# Reading an antibody interface on a carboxymuconolactone decarboxylase family protein

The binder covered a patch made of an N-terminal helix, the loop following it, and parts of two later helices. The target was a carboxymuconolactone decarboxylase family protein from Actinomycetes, and the binder was an antibody Fv. All structures and binding outcomes here came from computational prediction, not measurement.

Target: MSDERRKRGMETMGRVYAWGTVPDLPGDYFDITASHLFGDIWNREGLSVRDRRLLLFGAIAALGEASVLPVQIDAALANDELSADQLREIAIFLTHYIGWPRGAAFNNLVEARISSHKGSGTQQEFPGPKS

Starting design: VH: QVQLQESGAELVRPGASVKLSCKASGYTSSNGFYNWVKQRPGQGLEWIGNIYAESGKTNYNQKFKDKATLTVDKSSNTAYIQLSSPTSEDSAVYYCTRDEVTEIYWGQGTTLTVSA VL: DIQLTQSPALMSASPGEKVTMTCSASSSIYNVYWYQQKPRSSPKPWIYLAFTLASGVPARFSGSGSGTSYSLTISSMEAEDAATYYCQQGTRRSWTFGGGTKLELK

Backbone model:
Amino acid sequence: MSDERRKRGMETMGRVYAWGTVPDLPGDYFDITASHLFGDIWNREGLSVRDRRLLLFGAIAALGEASVLPVQIDAALANDELSADQLREIAIFLTHYIGWPRGAAFNNLVEARISSHKGSGTQQEFPGPKS
Amino acid sequence: QVQLQESGAELVRPGASVKLSCKASGYTSSNGFYNWVKQRPGQGLEWIGNIYAESGKTNYNQKFKDKATLTVDKSSNTAYIQLSSPTSEDSAVYYCTRDEVTEIYWGQGTTLTVSA
Amino acid sequence: DIQLTQSPALMSASPGEKVTMTCSASSSIYNVYWYQQKPRSSPKPWIYLAFTLASGVPARFSGSGSGTSYSLTISSMEAEDAATYYCQQGTRRSWTFGGGTKLELK
């Protein structure tokens, strides 16, 4: 893998996760993750970062691996890809295809992350903008 | 490596607008952005906001949204913070930082004193 | 926004003692940074991403934690370690700092 692919991948990882810095780990697993997954796949022009994140929500929620979803939810909020109301719509929609146990787990994460981005939760949120 | 050089100490009267600068040198990436951090004497660190180096897009801590204006001059690789209507509560050290992929670089800080 | 609470606010340690300070978050976080600050100096990055020592940081320092609770540990206190330590979390949208832990040499 070229050094340029790896550098591009690490910069892309920062954008995808909305992080200021990203890890620089040794070993082939991280090198492939940075160089190929982020350097090449996330940078393909056919789909936006937002489109790819929506696909990840579906795939990861269906697998029942809810522990990796908080970083994706936070990134969607931080990058203004999705509103809180849209994340709630995603949870409702996905539940009807992946089932209620996994859908409820996803919904619980969505609400927890929305709450952390809106402060203590002692005030009602404004309705989201109308599309 | 990136180095950040902040402007020198400032003494201003209340209400006199002030603009502090932070010049980046060394290799900088297109993903870089600047943060500004306030520290009053004997107090902790407060995040003011950030600005993307390439686009000039800003995010502000709501506490400072009516106090601070962040700008960037891409051609000189310099970030700015302008403080409107300074009061004695604005007397502090102001740090700039720049996030680059795996490291966070800090400037030396600029001391602002707002005379009573 | 996410709140960070550092404990204790002030502590003392003798040379050779193990030191542990904590940073607690109001909700789960995953990118925690630690800074060391001495008087009249800018904060210095000390630990990146909860675990990775910044360049030049002595190996007696370590970071640990996950979820809502993170710690900085000094395995054996040295005089030069007396400083104020801040934790920080954030995304490109916003940062939050803890209130700091002042570590004094006893």
């Amino acid at each position: 893998m070229s050094d340029e692919r790896r550098k591009r991948g690490m910069e892309t990882m920062g954008r995808v996760y909305a992080w200021g810095t990203v890890p620089d780990l040794p070993g082939d697993y991280f090198d492939i993750t940075a160089s190929h997954l982020f350097g090449d796949i996330w940078n393909r022009e056919g789909l936006s970062v937002r489109d790819r994140r929506l696909l990840l929500f579906g795939a990861i929620a269906a697998l029942g691996e809810a522990s990796v979803l908080p970083v994706q939810i936070d990134a969607a909020l931080a990058n203004d890809e999705l509103s809180a109301d849209q994340l709630r719509e995603i949870a409702i929609f996905l539940t009807h295809y992946i089932g209620w146990p996994r859908g409820a787990a996803f919904n619980n994460l969505v609400e927890a992350r929305i709450s952390s981005h809106k402060g203590s939760g002692t005030q009602q949120e404004f309705p989201g903008p109308k599309s | 490596q990136v180095q950040l050089q902040e402007s020198g100490a400032e003494l201003v009267r209340p209400g006199a607008s002030v603009k502090l600068s932070c010049k980046a040198s060394g290799y900088t990436s297109s993903n870089g952005f600047y943060n500004w951090v306030k520290q009053r004497p004997g107090q902790g660190l407060e995040w003011i906001g950030n600005i993307y180096a390439e686009s000039g897009k800003t995010n502000y801590n709501q506490k400072f949204k009516d106090k601070a204006t962040l700008t960037v001059d891409k051609s000189s690789n310099t970030a700015y913070i302008q403080l409107s209507s300074p009061t004695s509560e604005d007397s502090a050290v102001y740090y700039c930082t720049r996030d680059e992929v795996t490291e966070i670089y800090w400037g030396q800080g600029t001391t602002l004193t707002v005379s009573a | 926004d996410i709140q960070l609470t550092q404990s204790p606010a002030l502590m003392s340690a003798s040379p050779g003692e193990k030191v542990t300070m904590t940073c607690s978050a109001s909700s789960s976080i995953y990118n925690v940074y630690w800074y060391q600050q001495k008087p009249r100096s800018s904060p210095k990055p000390w630990i990146y991403l909860a675990f990775t020592l910044a360049s030049g940081v002595p190996a007696r320092f370590s970071g640990s934690g996950s979820g809502t609770s993170y710690s900085l540990t000094i395995s054996s206190m040295e005089a030069e370690d007396a400083a104020t330590y801040y934790c920080q979390q954030g995304t490109r949208r916003s940062w939050t700092f803890g209130g700091g832990t002042k570590l004094e040499l006893k």

Numbering runs sequentially along each chain, not by an antibody scheme. Binder residues carry VH or VL, and unprefixed residues belong to the target. Each mutant was built on and compared with the template, the best design so far.

## 1. VH D99->G + VL Y30->K

VH D99, in CDR-H3, lay against target G20, and VL Y30, in CDR-L1, rested on V71. In predicted binding, the pair was a large step backward from the template. No reliable pose emerged. Glycine may have loosened CDR-H3, or lysine may have suited the hydrophobic valine poorly.

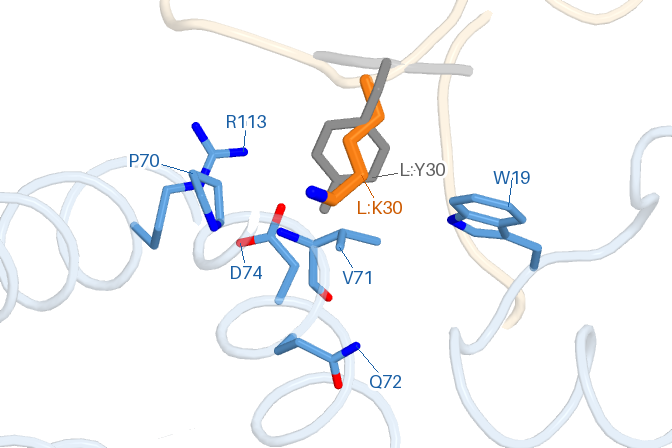
VL Y30->K laid onto the earlier pose near W19, P70 and V71, with the old side chain gray, the new one orange and target residues blue. These views use one predicted model apiece and draw its polar contacts as dashes; the discussion ignores those that don't recur across predictions.

## 2. VH S29->G + VL N31->K

VH S29, in CDR-H1, only grazed E11, while VL N31, in CDR-L1, sat against W19. The mutant was predicted to be strongly affinity-lowering. Its placement was uncertain, so contacts could not explain why. A long, charged lysine might have fitted badly beside the tryptophan.

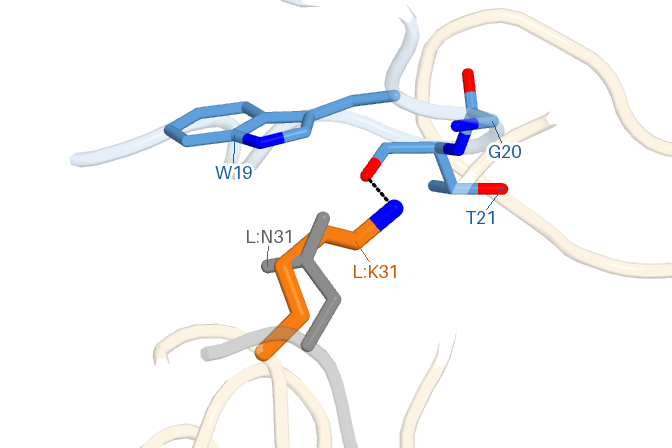
VL N31->K beside target W19, G20 and T21.

## 3. VL N31->S + VL L49->F

VL N31 touched W19, and VL L49, in CDR-L2, covered V22 and P23. Next to the template, this mutant was predicted to bind about equally well. Serine made no lasting contact, but phenylalanine reached W19 and T21 as well as V22 and P23. The broader ring may have offset the serine's lost contact. Neither swap was kept.

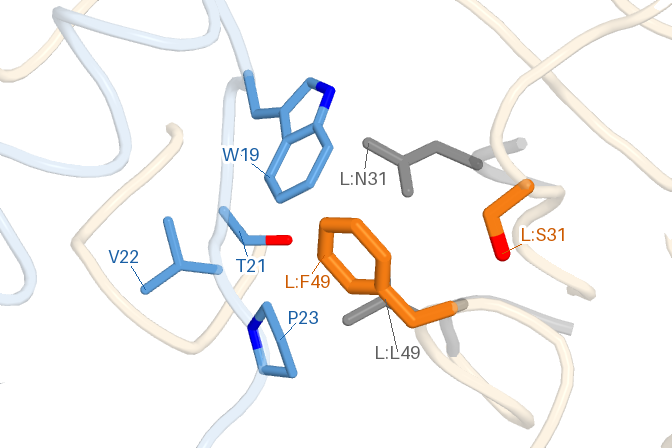
VL L49->F and VL N31->S with target W19, T21, V22 and P23.

## 4. VH D99->N + VL R92->K

VH D99 met G20. VL R92, in CDR-L3, lay across G14, R15, A18 and W19 and hydrogen-bonded to the backbone of the last two. With these swaps, the modelled binder plausibly bound worse.

Asparagine gained a hydrogen bond to T21, but lysine held on only to A18. Arginine's flat guanidinium group offers more surface and more hydrogen-bond donors than lysine's amine, so charge alone was probably insufficient here.

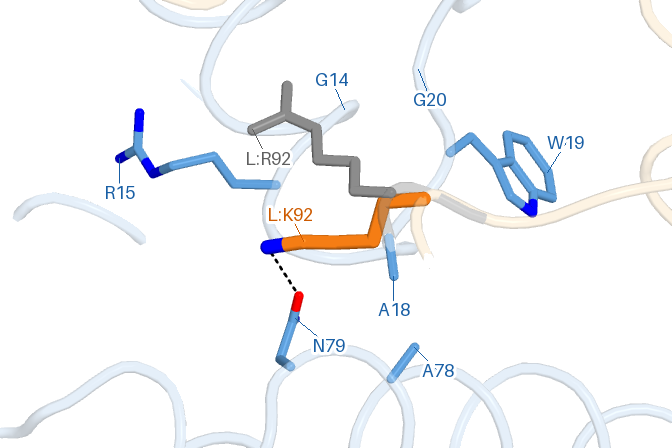
VL R92->K among target G14, R15, A18 and W19.

## 5. VL L49->F + VL R93->W

VL L49 covered V22 and P23. VL R93, in CDR-L3, formed a salt bridge with D80, hydrogen-bonded to the L77 backbone and touched A78. The mutant's affinity was estimated to be lower than the template's.

Phenylalanine again spread along the loop. Tryptophan lay against A78 and H117 but gave up both polar interactions. Since mutant 3 had tolerated the phenylalanine, losing the positive charge near D80 was the likelier cause.

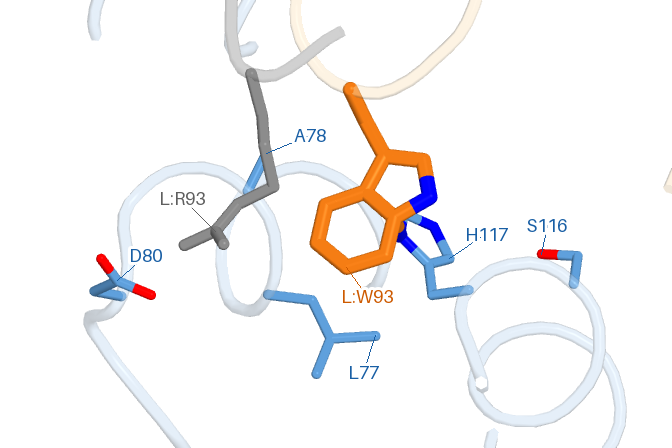
VL R93->W near target L77, A78, D80 and H117.

## 6. VH S29->K + VL R92->K

VH S29 brushed E11, and VL R92 spanned G14, R15, A18 and W19. Predicted binding went down sharply, and no dependable pose was found. A second decline involving VL R92->K strengthened the case for arginine, although the partner swap may have deepened the loss.

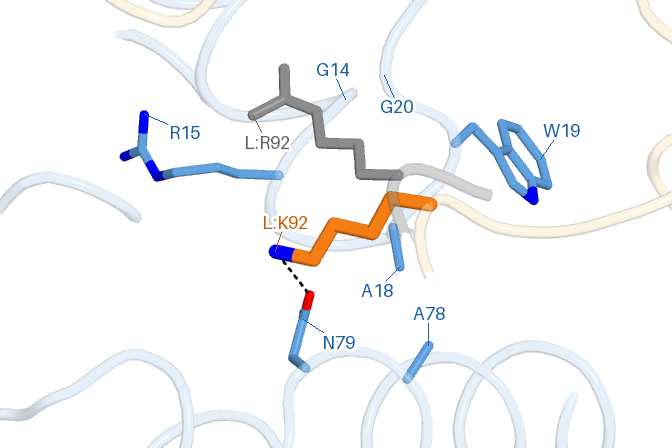
VL R92->K with target G14, R15, A18 and W19.

## 7. VH D99->Q + VL S27->R

VH D99 rested on G20, while VL S27, in CDR-L1, scarcely reached S116. In terms of computed binding, this was a major setback. The complex could not be placed with confidence. Glycine, asparagine and glutamine at VH 99 had now all accompanied losses, hinting that the short acidic side chain mattered, though none was tested alone.

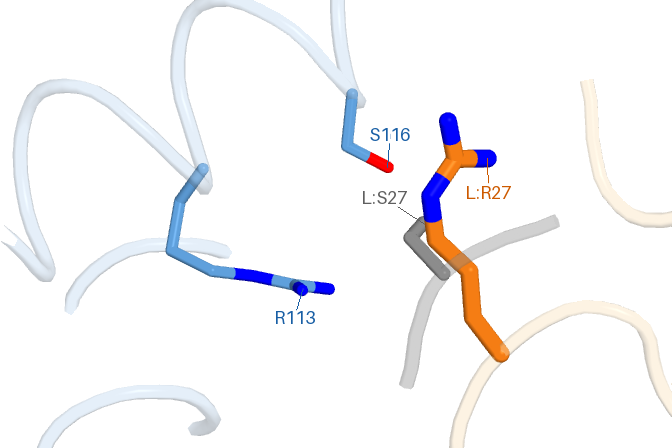
VL S27->R near target R113 and S116.

## 8. VL S27->A + VL R93->K

VL S27 skimmed S116, and VL R93 engaged L77, A78 and D80. The prediction classed this mutant as roughly affinity-preserving, and the template stayed.

Alanine remained a marginal contact. Lysine lost the L77 hydrogen bond but kept the A78 contact and the D80 salt bridge. Set beside the tryptophan of mutant 5, this suggested that VL 93 mainly needed a positive charge.

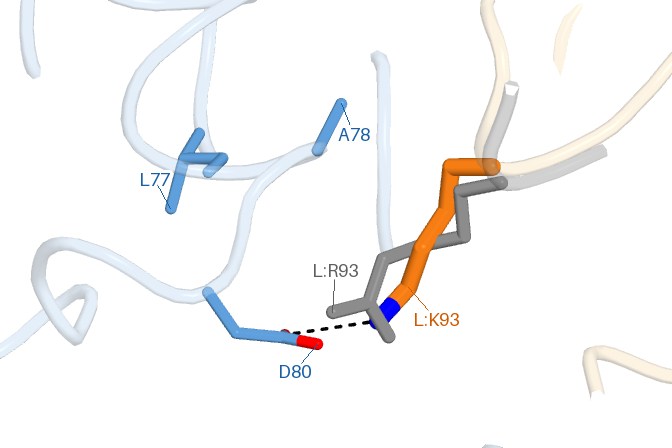
VL R93->K with target L77, A78 and D80.

## 9. VL L49->F + VL W95->Q

VL L49 lay on V22 and P23, whereas VL W95, in CDR-L3, had no stable target contact. Next to the template, the mutant was predicted to bind better, and both swaps were carried forward.

Phenylalanine covered W19, T21, V22 and P23, while glutamine stayed off the target. Elsewhere, VH N31 gained a hydrogen bond to E11 and VH T102 reached D24, although VH K57 lost its salt bridge with D80. Earlier mutants with this phenylalanine had not improved, so glutamine may have helped indirectly, perhaps by letting the loops resettle.

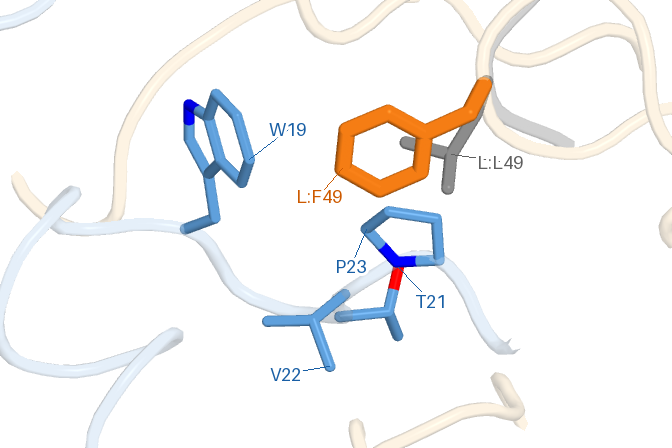
VL L49->F against target W19, T21, V22 and P23.

## 10. VL Y48->I + VL T91->A

Framework residue VL Y48 grazed T21, and VL T91, in CDR-L3, touched A18 and A78. With the pair in place, the modelled binder plausibly bound far worse.

Isoleucine pressed against T21, but alanine made no lasting contact. VL Y33 also lost its hydrogen bond to T21, and VH D99 left G20. New CDR-H3 hydrogen bonds to T21 apparently did not compensate for this disturbed fit.

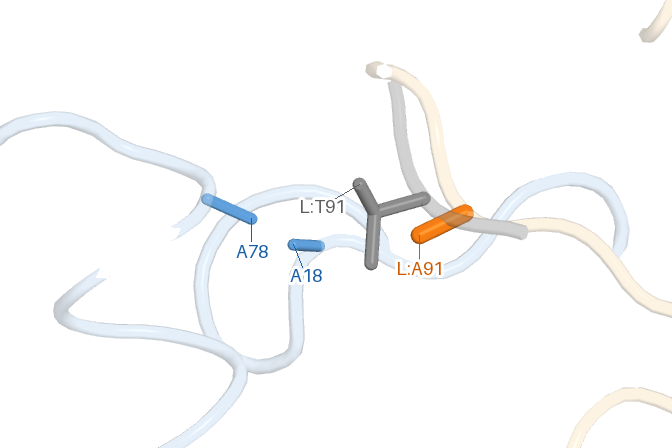
VL T91->A near target A18 and A78.

## 11. VH E100->L + VL N31->F

VH E100, in CDR-H3, brushed G20 and T21, and VL N31 sat against W19. Affinity was estimated to be far below the template's.

The pose shifted. Leucine only skimmed G20, the new phenylalanine found no stable contact, and VL F49 lost W19. With lysine also faring poorly and serine tolerated, VL 31 seemed to have room only for small side chains.

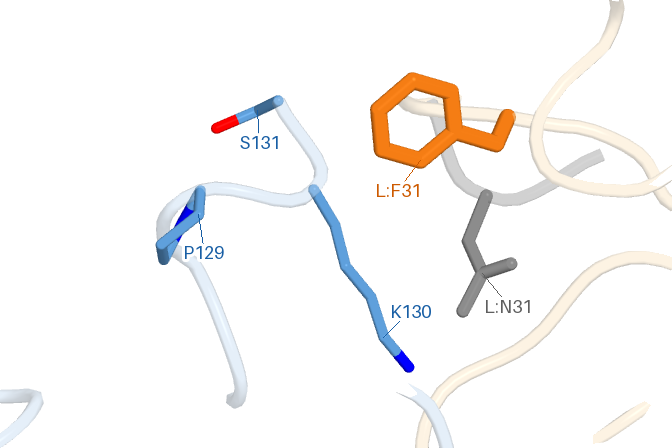
VL N31->F, with the old binder laid onto the new pose and target P129, K130 and S131 drawn.

## 12. VH N31->K + VL Y33->E

VH N31, in CDR-H1, hydrogen-bonded to E11, and VL Y33, in CDR-L1, hydrogen-bonded to T21. Predicted binding fell steeply, leaving no trustworthy pose. Lysine might have been repelled by nearby R15, and glutamate might have been too short to replace tyrosine at T21. The two effects could not be separated.

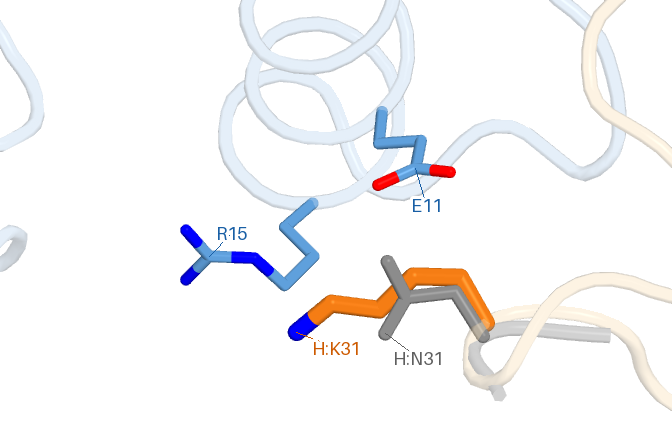
VH N31->K laid onto the earlier pose beside target E11 and R15.

## 13. VL Y48->W + VL T91->G

VL Y48 lay at the edge of T21, and VL T91 contacted A18 and A78. For predicted binding, this was a long step back, with no convincing pose. As in mutant 10, trimming the threonine may have left a gap between the target's alanines. Both mutants also replaced VL Y48, however, so either position could have been responsible.

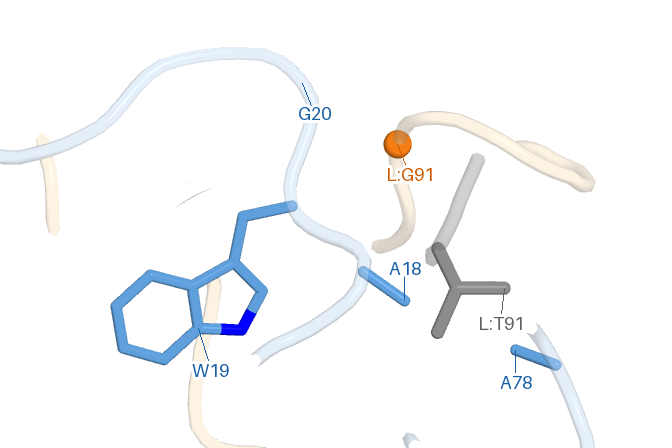
VL T91->G among target A18, W19, G20 and A78.

## 14. VH Y52->H + VL T52->V

VH Y52, in CDR-H2, had no persistent target contact, and VL T52, in CDR-L2, just reached L25. The pair was predicted to be affinity-enhancing, and the mutant became the template.

Neither position changed its own contacts, so these did not explain the gain. Elsewhere, VL F51 settled on L25 and VL N31 hydrogen-bonded to the T21 backbone, while a few contacts, including the VH N31 bond to E11, disappeared. A small repositioning on the loop may have helped.

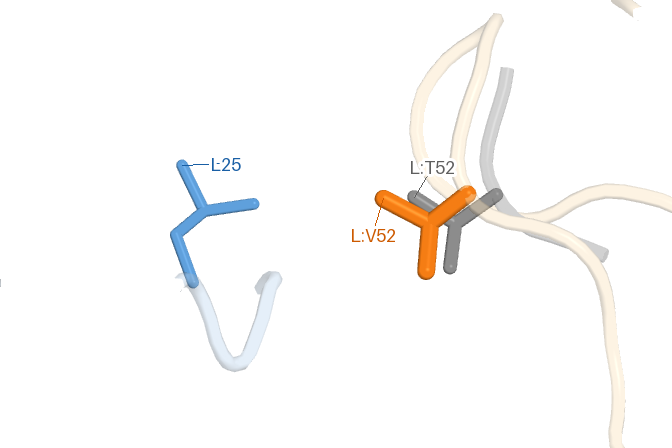
VL T52->V next to target L25.

## 15. VH N31->D + VL Y30->F

VH N31 now lay against R15, and VL Y30 rested on P70 and V71. Compared with the template, this mutant was expected to bind better, and both swaps were kept.

Aspartate stayed on R15 and added a salt bridge, a plausible source of the gain that also fitted the poor result with lysine. Phenylalanine kept both hydrophobic contacts, and shedding the hydroxyl may have suited this nonpolar spot.

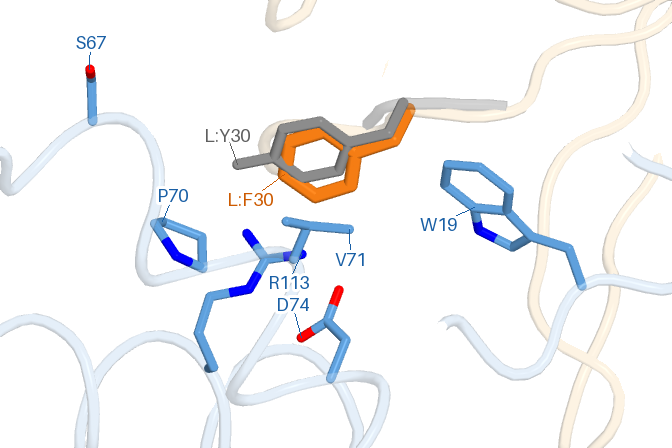
VL Y30->F near target W19, P70 and V71.

## 16. VL F30->Y + VL F49->L

VL F30 covered P70 and V71, and VL F49 touched W19 and P23. With both starting residues restored, the modelled binder plausibly bound much worse.

Tyrosine made the same contacts as phenylalanine. Leucine touched V22 and P23 but missed W19, while VL N31 lost its T21 hydrogen bond and VL F51 left L25. At least one phenylalanine therefore seemed important, and the lost contacts pointed tentatively to VL F49.

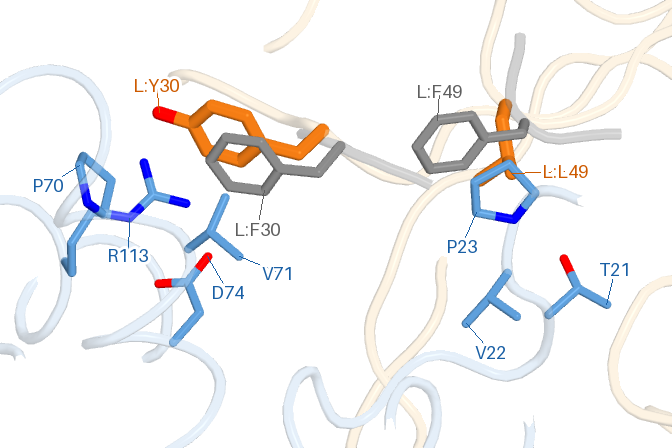
VL F30->Y and VL F49->L with target V22, P23, P70 and V71.

## The final design and what the target wanted

Mutant 15 was the best overall, with a confidently modelled interface and far better predicted binding than the start. It carried VH N31->D + VH Y52->H + VL Y30->F + VL L49->F + VL T52->V + VL W95->Q.

Final design: VH: QVQLQESGAELVRPGASVKLSCKASGYTSSDGFYNWVKQRPGQGLEWIGNIHAESGKTNYNQKFKDKATLTVDKSSNTAYIQLSSPTSEDSAVYYCTRDEVTEIYWGQGTTLTVSA VL: DIQLTQSPALMSASPGEKVTMTCSASSSIFNVYWYQQKPRSSPKPWIYFAFVLASGVPARFSGSGSGTSYSLTISSMEAEDAATYYCQQGTRRSQTFGGGTKLELK

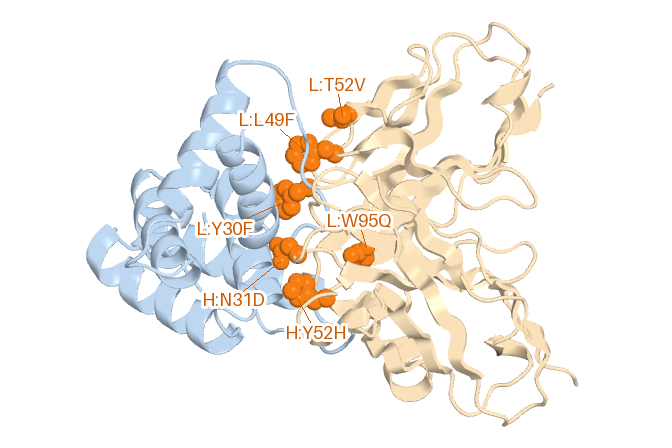
The final complex, with the target pale blue, the binder pale orange and side chains differing from the start as orange spheres.

Because swaps came in pairs, each single-position preference remained an inference. The predictions favored a close fit along the target loop from A18 to L25. That meant arginine at VL 92 on A18 and W19, phenylalanine at VL 49 on W19 and P23, a small polar residue at VL 31, and retention of VL Y33, VL T91 and VH D99. VH V101 anchored the loop through a backbone hydrogen bond to V22, though it was never varied.

Around that loop, the predictions favored an acid at VH 31 facing R15, arginine or lysine at VL 93 facing D80, and phenylalanine at VL 30 over P70 and V71. They disfavored bulk at VL 31, lysine at VL 92 or VH 31, loss of the charge at VL 93 or VH 99, and shrinking VL 91 while replacing VL Y48.